User: What is the target?

Model: It is PriC, a primosomal replication protein from Motilimonas, possibly just one domain of it. The site is mostly helical, mixing hydrophobic and charged side chains. Structures and binding changes here are all predicted, not measured.

User: Here is the target: MVDISQLSTRLAQLTQQCQTLDNQLTAQQRENFHFNKSLFAKPEKSLTGYCNQVGKRIKDLEQALTEGVSNQLIAHRCEALADQFAGLLKLVAQAQKGNGQLFSHHPAPEEKKLYQKLQKQYEYERRLEQMLAHSKQQGARLVGAEKRSAQQATKTLEGRLERCKTATFAVELAIREFESSSAFIGNF

And the starting 63-residue minibinder: MDELEREIRRKFKRGMRALGLQPSLSPKEVKSLMIKRLNAFISVDSEEEALKELMKLYDEVKS

This is the structural model for those sequences.
Amino acid sequence: MVDISQLSTRLAQLTQQCQTLDNQLTAQQRENFHFNKSLFAKPEKSLTGYCNQVGKRIKDLEQALTEGVSNQLIAHRCEALADQFAGLLKLVAQAQKGNGQLFSHHPAPEEKKLYQKLQKQYEYERRLEQMLAHSKQQGARLVGAEKRSAQQATKTLEGRLERCKTATFAVELAIREFESSSAFIGNF
Amino acid sequence: MDELEREIRRKFKRGMRALGLQPSLSPKEVKSLMIKRLNAFISVDSEEEALKELMKLYDEVKS
């Protein structure tokens, strides 16, 4: 079993910092937190709230490791977590230095859209893989016409998963081309 | 500053994909290295330290 307890330990340290900062922030500052839809599923009223979203993603990563999902899905979840930690650390650092403008910048729209789409694609893959595993398990318990119906449902889910993986690959390719273009702009 | 952050994120992501393409590693070994890489990235408080940790892990995988 791959040990991810260090992720939880680091998050606990960050959560303590966020709780302290949240006690120092005004209600207006907390309501005006910059919300990055590419990093977080929903807006939160506190830094601790964003820590909780990271905690849920760590639990999802642990479940994915236990279920033995593809290395590609694990890599994506690690990338999403790394991005969430980096974003949270930036907010914490700004709050610690007394910066009252927690929402002063928006990321580039096209880059944001690509990462948001990729996040959605990987979540669709995860959901379809779970549905497929459940469908196969249920079908194994059935006989006769009910088993044939369940096998058809499983076959339909397999087709949806394959099309989803194809769409995911297309998004990954687009991101790779975007990152090359951004490196061209930033590296030249 | 945004360029350094973008470079660090790019190197992290490229490293994750490179691990997934290692033909000599089992799927479990790949996942273990991915988690190790993530732990190194989140264990430091600065972007410069994060880049240094990622470079160390990349060199270890290549060796």
């Amino acid at each position: 079993m791959v040990d991810i307890s260090q992720l939880s330990t680091r998050l606990a340290q960050l959560t303590q910092q966020c709780q302290t900062l949240d006690n120092q922030l005004t209600a207006q500052q907390r309501e005006n937190f910059h919300f990055n839809k590419s990093l977080f599923a929903k807006p939160e009223k506190s830094l601790t709230g964003y820590c909780n979203q990271v905690g849920k993603r760590i639990k999802d990563l642990e479940q994915a490791l236990t279920e033995g999902v593809s290395n590609q899905l694990i890599a994506h979840r690690c990338e999403a977590l790394a991005d969430q930690f980096a974003g949270l650390l930036k907010l914490v650092a700004q709050a610690q230095k007394g910066n009252g403008q927690l929402f002063s910048h928006h990321p580039a729209p096209e880059e944001k859209k690509l990462y948001q789409k990729l996040q959605k694609q990987y979540e669709y893959e995860r959901r379809l893989e779970q549905m497929l595993a459940h469908s196969k398990q249920q079908g194994a318990r059935l006989v006769g016409a009910e088993k044939r119906s369940a096998q058809q449902a499983t076959k339909t889910l397999e087709g949806r998963l394959e099309r989803c993986k194809t769409a995911t690959f297309a998004v990954e390719l687009a991101i790779r081309e975007f990152e090359s273009s951004s490196a061209f702009i930033g590296n030249f | 500053m945004d360029e350094l952050e973008r470079e660090i994120r790019r190197k992290f992501k490229r490293g994750m994909r490179a691990l997934g393409l290692q033909p000599s590693l089992s799927p479990k070994e790949v996942k273990s290295l991915m988690i190790k890489r993530l732990n190194a990235f989140i264990s430091v408080d600065s972007e410069e330290e994060a880049l240094k940790e990622l470079m160390k892990l990349y060199d270890e995988v290549k060796s």

How do they meet?

Model: Binder helix 1 lays F12 and M16 against target C78, E79 and A82, while its E5, R9 and K13 form salt bridges. Helix 2 runs M34, I35, L38, F41 and I42 along a largely hydrophobic strip including target I4, L7, I74, A82 and F85. Each round mutates the baseline, the best design so far.

User: Does F12I preserve, improve or reduce predicted binding?

Model: It reduces it. Binder F12, on helix 1, packs against target E79 and A82; with isoleucine, no reliable pose emerges. A branched side chain probably cannot replace the ring's broad face.

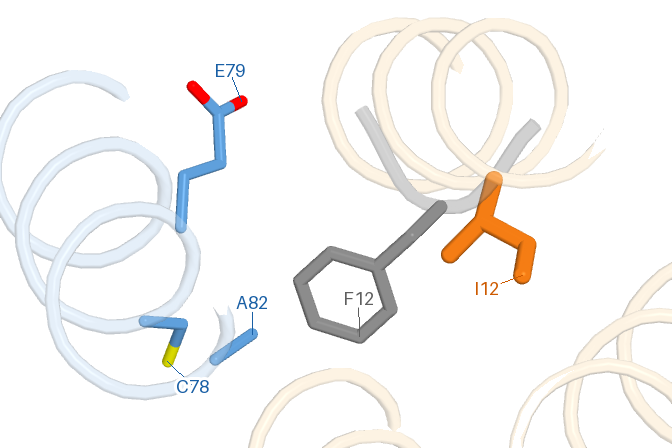
F12I laid onto the earlier pose near target C78, E79 and A82, with the old side chain gray, the new one orange and target residues blue. Each close-up shows one of several predicted models, with close polar atoms joined by dashes; the text counts only contacts that most of the models share.

User: Does G20A weaken the interaction?

Model: No, it is predicted to tighten. Binder G20, on helix 1, has no steady contact, whereas alanine meets target N71 and Q72 as the pose shifts. The methyl adds packing and may steady the helix. G20A joins the baseline.

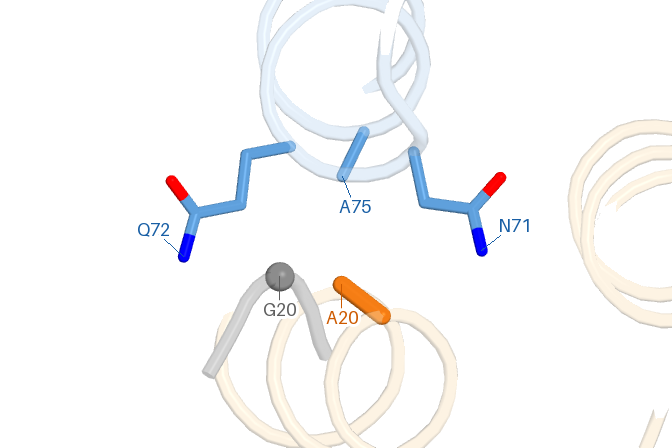
G20A beside target N71, Q72 and A75.

User: Does the M34K variant bind more or less avidly than the baseline?

Model: Far less avidly, in the prediction. Binder M34, on helix 2, nestles against target N71, I74 and A75, and lysine leaves the pose uncertain. Burying a charge there is probably costly.

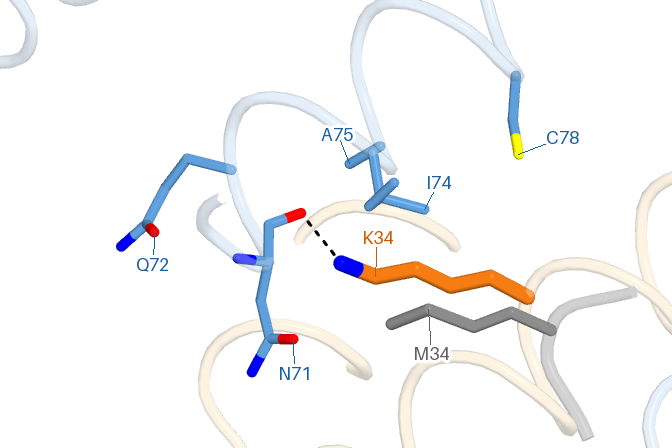
M34K near target N71, I74, A75 and C78.

User: How does M34S affect recognition?

Model: Predicted recognition suffers, again without a dependable pose. Serine is uncharged but short and polar, so methionine's reach toward target I74 and A75 seems to matter too. M34 stays.

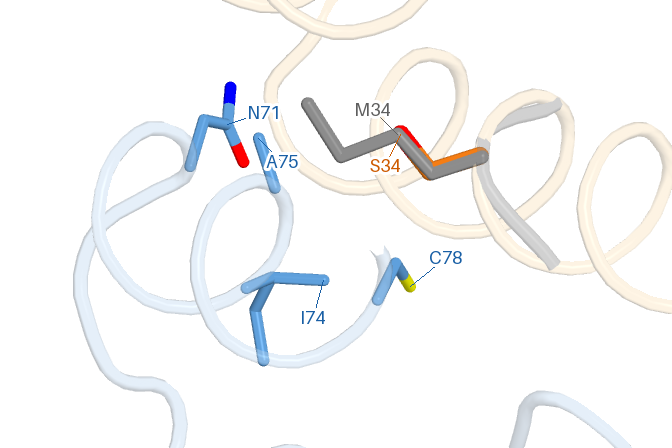
M34S near target N71, I74, A75 and C78.

User: Is F12S an upgrade over the baseline?

Model: No, it's a large predicted downgrade. The ring that covers target E79 and A82 is gone, and no trustworthy pose remains. Isoleucine costs less, suggesting that hydrophobic bulk partly substitutes for phenylalanine.

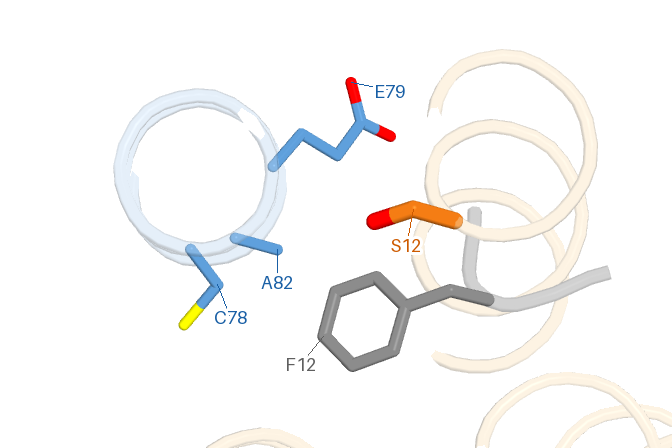
F12S near target C78, E79 and A82.

User: What does V44L do to binding?

Model: Predicted binding is preserved. This binder loop position hydrogen-bonds to target R10 through the backbone, which either residue can do. Elsewhere, binder F12 loses target E79 and binder F41 loses target A86, at no evident cost. The baseline stands.

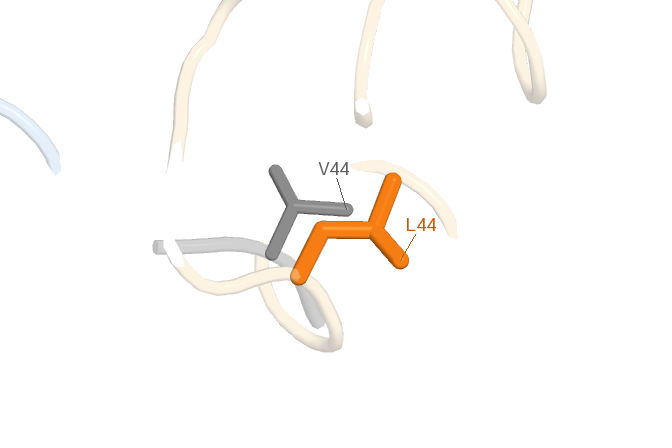
V44L, with no target residue close enough to draw.

User: Does S32E+I42V weaken the interaction?

Model: No, the modelled interaction is essentially unaffected, though the pose shifts. On binder helix 2, position 32 only grazes target V2 either way. The smaller V42 loses target L7 but keeps F85, R10 and the backbone hydrogen bond, which may suffice. Neither mutation is kept.

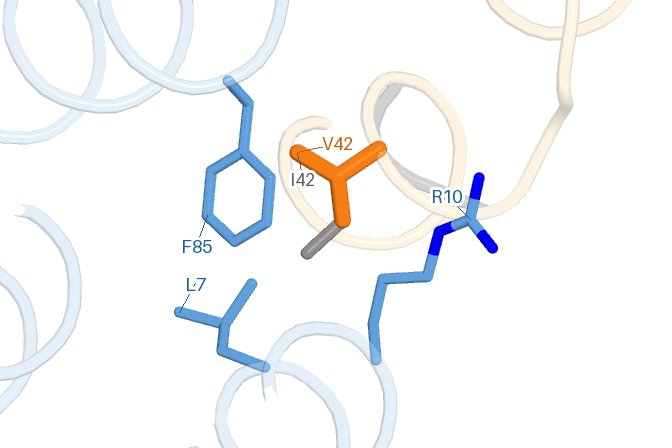
I42V beside target L7, R10 and F85.

User: Does R9V bind more or less avidly?

Model: About equally avidly, as computed. In this baseline, binder R9 on helix 1 only brushes target D83, so there seems little to lose. Valine brushes D83 and A86, the pose moves, and binder F12 loses target E79. R9 stays.

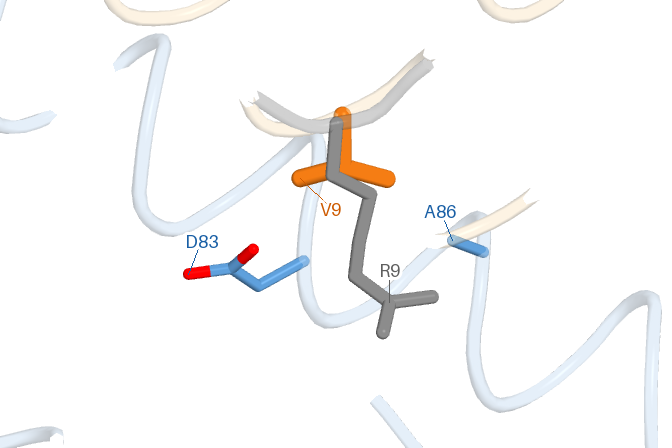
R9V near target D83 and A86, with the old binder laid onto the new pose.

User: What is the effect of S32G on recognition?

Model: Predicted recognition looks essentially the same. The pose shifts, but glycine, like serine, hardly reaches target V2, fitting a position at the interface's edge. The baseline is unchanged.

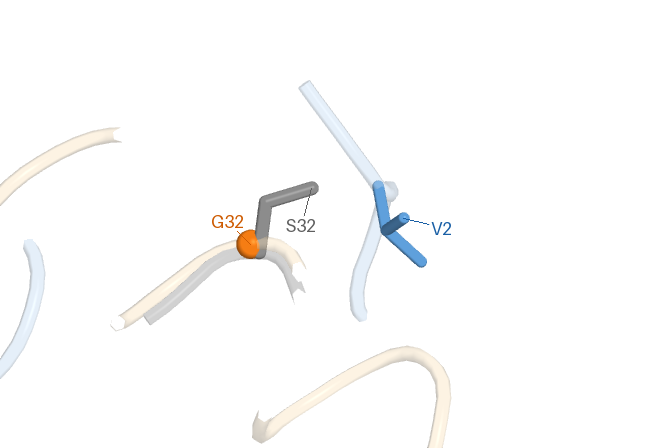
S32G near target V2.

User: Is E5A an upgrade?

Model: No, it's a sideways move in predicted binding, and is not kept. Binder E5, on helix 1, forms a salt bridge with target K90, while alanine has no lasting contact. Water probably competes for that bridge, limiting its value.

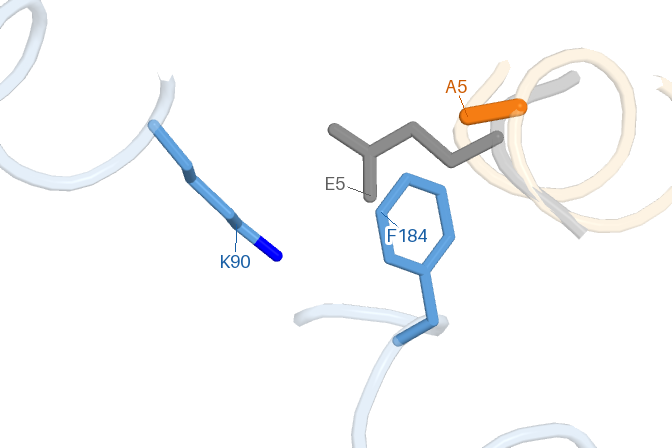
E5A near target K90 and F184.

User: Is binding preserved, improved or reduced by R17K?

Model: Preserved, according to the prediction. Binder R17, on helix 1, has a salt bridge to target E79, and lysine keeps it despite a shifted pose. Either long, positive side chain appears adequate, and R17 remains.

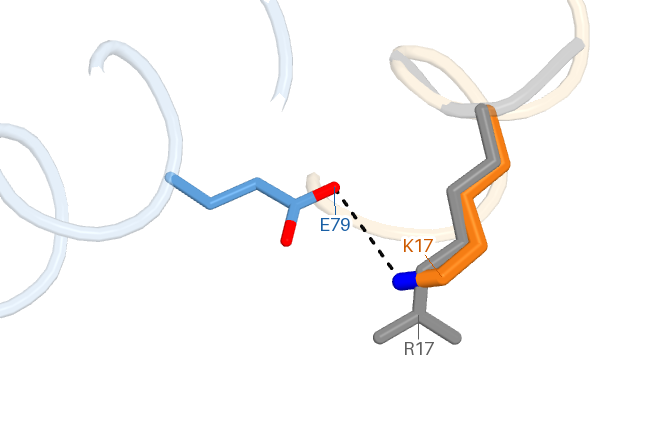
R17K near target E79, with the old binder laid onto the new pose.

User: Does K13Y+K31H weaken the interaction?

Model: No, the computed interaction tightens, and both enter the baseline. The pose shifts. On binder helix 1, Y13 replaces lysine's salt bridge to target D83 with a hydrogen bond and packs against E79 and D83. On helix 2, H31 keeps packing against target L65 and I74, but hydrogen-bonds to N71 instead of the V69 backbone. Both rings combine packing surface with a polar group, though neither can be credited alone.

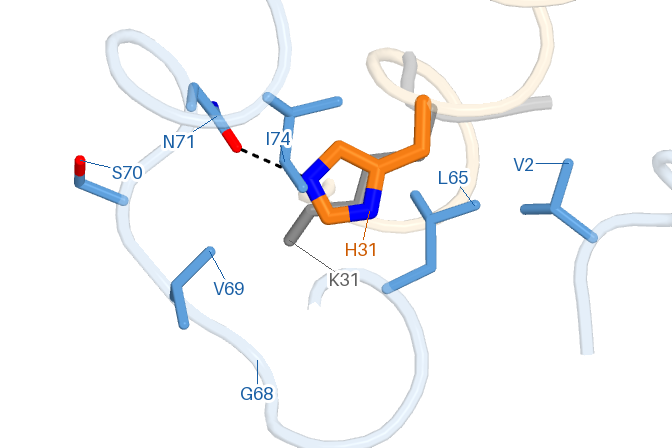
K31H among target L65, V69, N71 and I74.

User: Does S43V bind more or less avidly than that baseline?

Model: It is expected to bind more avidly. Binder S43, ending helix 2, only skims target R10, whereas valine packs against target Q6. That added nonpolar surface apparently outweighs binder A20 losing target N71 and binder L38 losing target L81. S43V is carried forward.

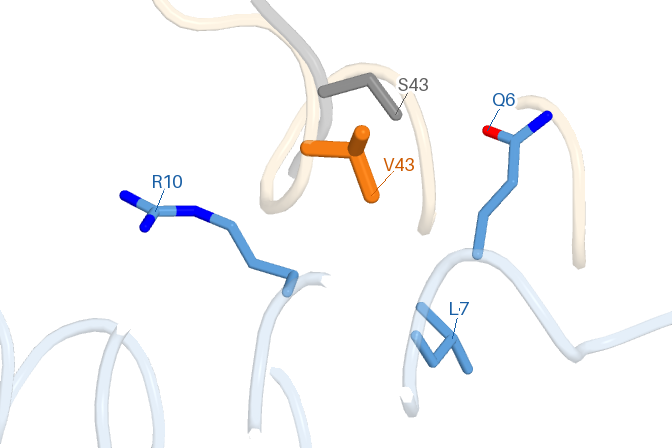
S43V near target Q6, L7 and R10, with the old binder laid onto the new pose.

User: How does Y13N affect recognition?

Model: Predicted recognition suffers badly. Binder Y13 now packs against target E79 and R176 and hydrogen-bonds to D83; asparagine keeps only E79, probably being too short for the others. Binder A20 and L38 regain their lost contacts, but V43 loses target Q6. Y13 stays.

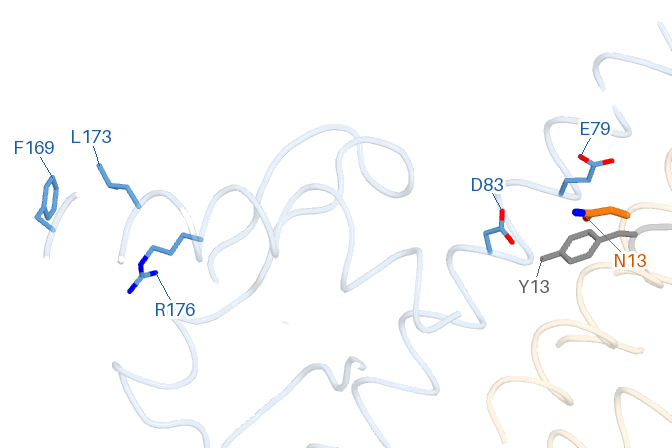
Y13N near target E79, D83 and R176.

User: Is L19N an upgrade?

Model: Yes, it's a predicted upgrade and joins the baseline. Neither residue at this helix 1 position touches the target consistently, so direct contacts don't explain it. Neighbouring binder A20 regains target N71, hinting at an indirect effect.

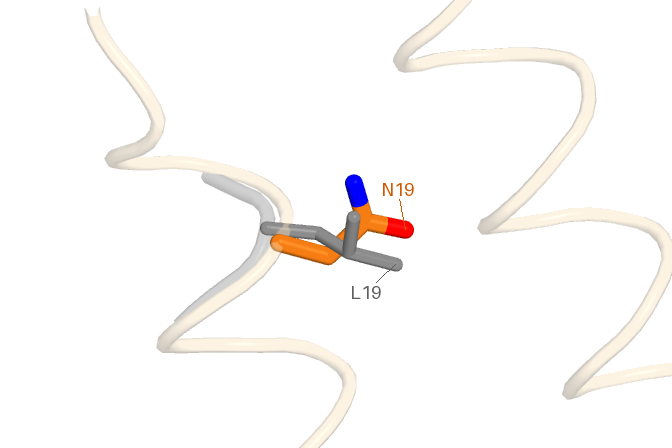
L19N with the old binder laid onto the new pose and no target residue close enough to draw.

User: What does M34E do to binding?

Model: It greatly reduces predicted binding. Methionine's packing against target N71, I74 and A75 gives way to no credible pose. Both charges fare worse here than serine, suggesting that burying charge adds to the cost of lost packing. M34 is retained.

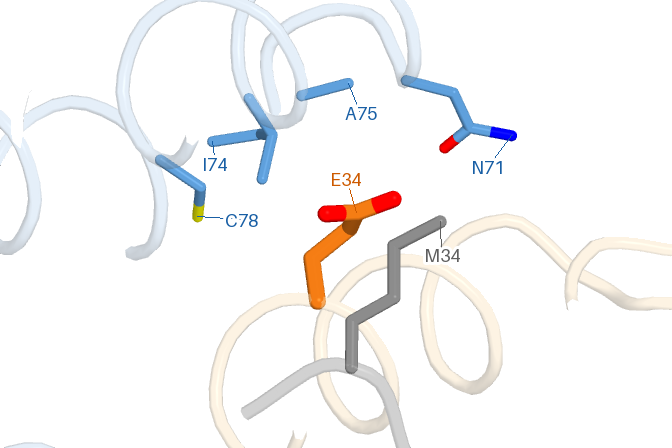
M34E near target N71, I74, A75 and C78.

User: Does R17I weaken the interaction?

Model: Yes, it sharply weakens the modelled interaction, so R17 stays. In this baseline, binder R17 rests against target F169. With isoleucine the pose shifts, and the residue meets target Q119 and Y122 instead. Binder N39 gains a hydrogen bond to target Q6 and binder R9 leaves the like-charged target K90, without compensating. Since lysine is tolerated on an earlier baseline, length or positive charge may help hold the pose.

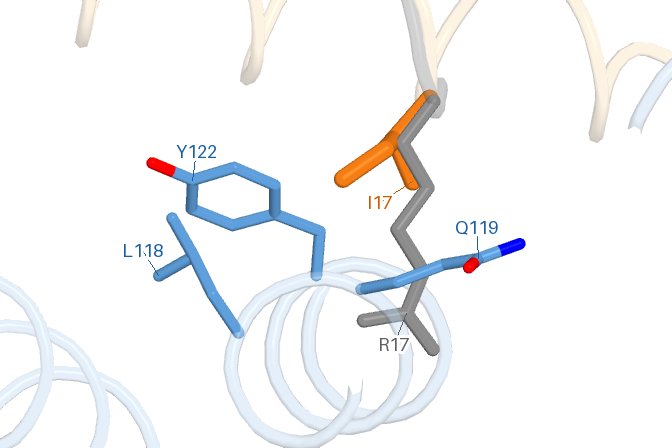
R17I near target L118, Q119 and Y122, with the old binder laid onto the new pose.

User: Which design is best overall?

Model: The one carrying K13Y+L19N+G20A+K31H+S43V, predicted to bind far better than the start, with a confidently modelled interface: MDELEREIRRKFYRGMRANALQPSLSPKEVHSLMIKRLNAFIVVDSEEEALKELMKLYDEVKS

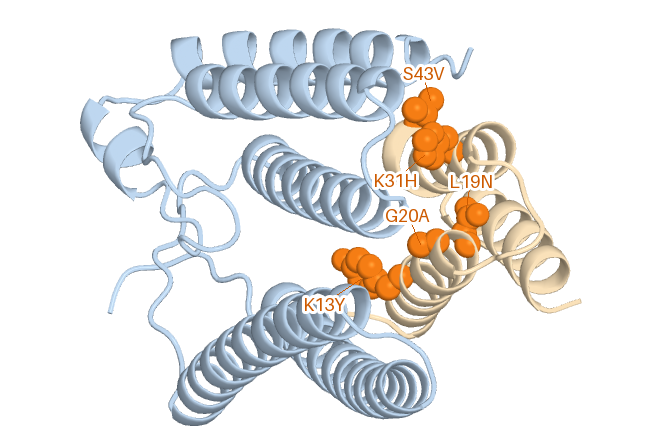
The final complex, with the target pale blue, the binder pale orange and the side chains that differ from the start as orange spheres.

User: What does this target want from a binder?

Model: The predictions favor phenylalanine at binder position 12 against target E79 and A82, methionine at 34 against N71, I74 and A75, and tyrosine at 13 reaching D83 and R176. They also favor a long, positive residue at 17, alanine at 20 and valine at 43. Asparagine at 19 helps for unclear reasons, and histidine at 31 is supported only together with Y13. Binder M16, I35, L38 and F41 supply further hydrophobic packing but are untested, while positions 5, 9, 32, 42 and 44 tolerate the changes tried. The predictions argue against charge or serine at 34, smaller side chains at 12, asparagine at 13 and isoleucine at 17.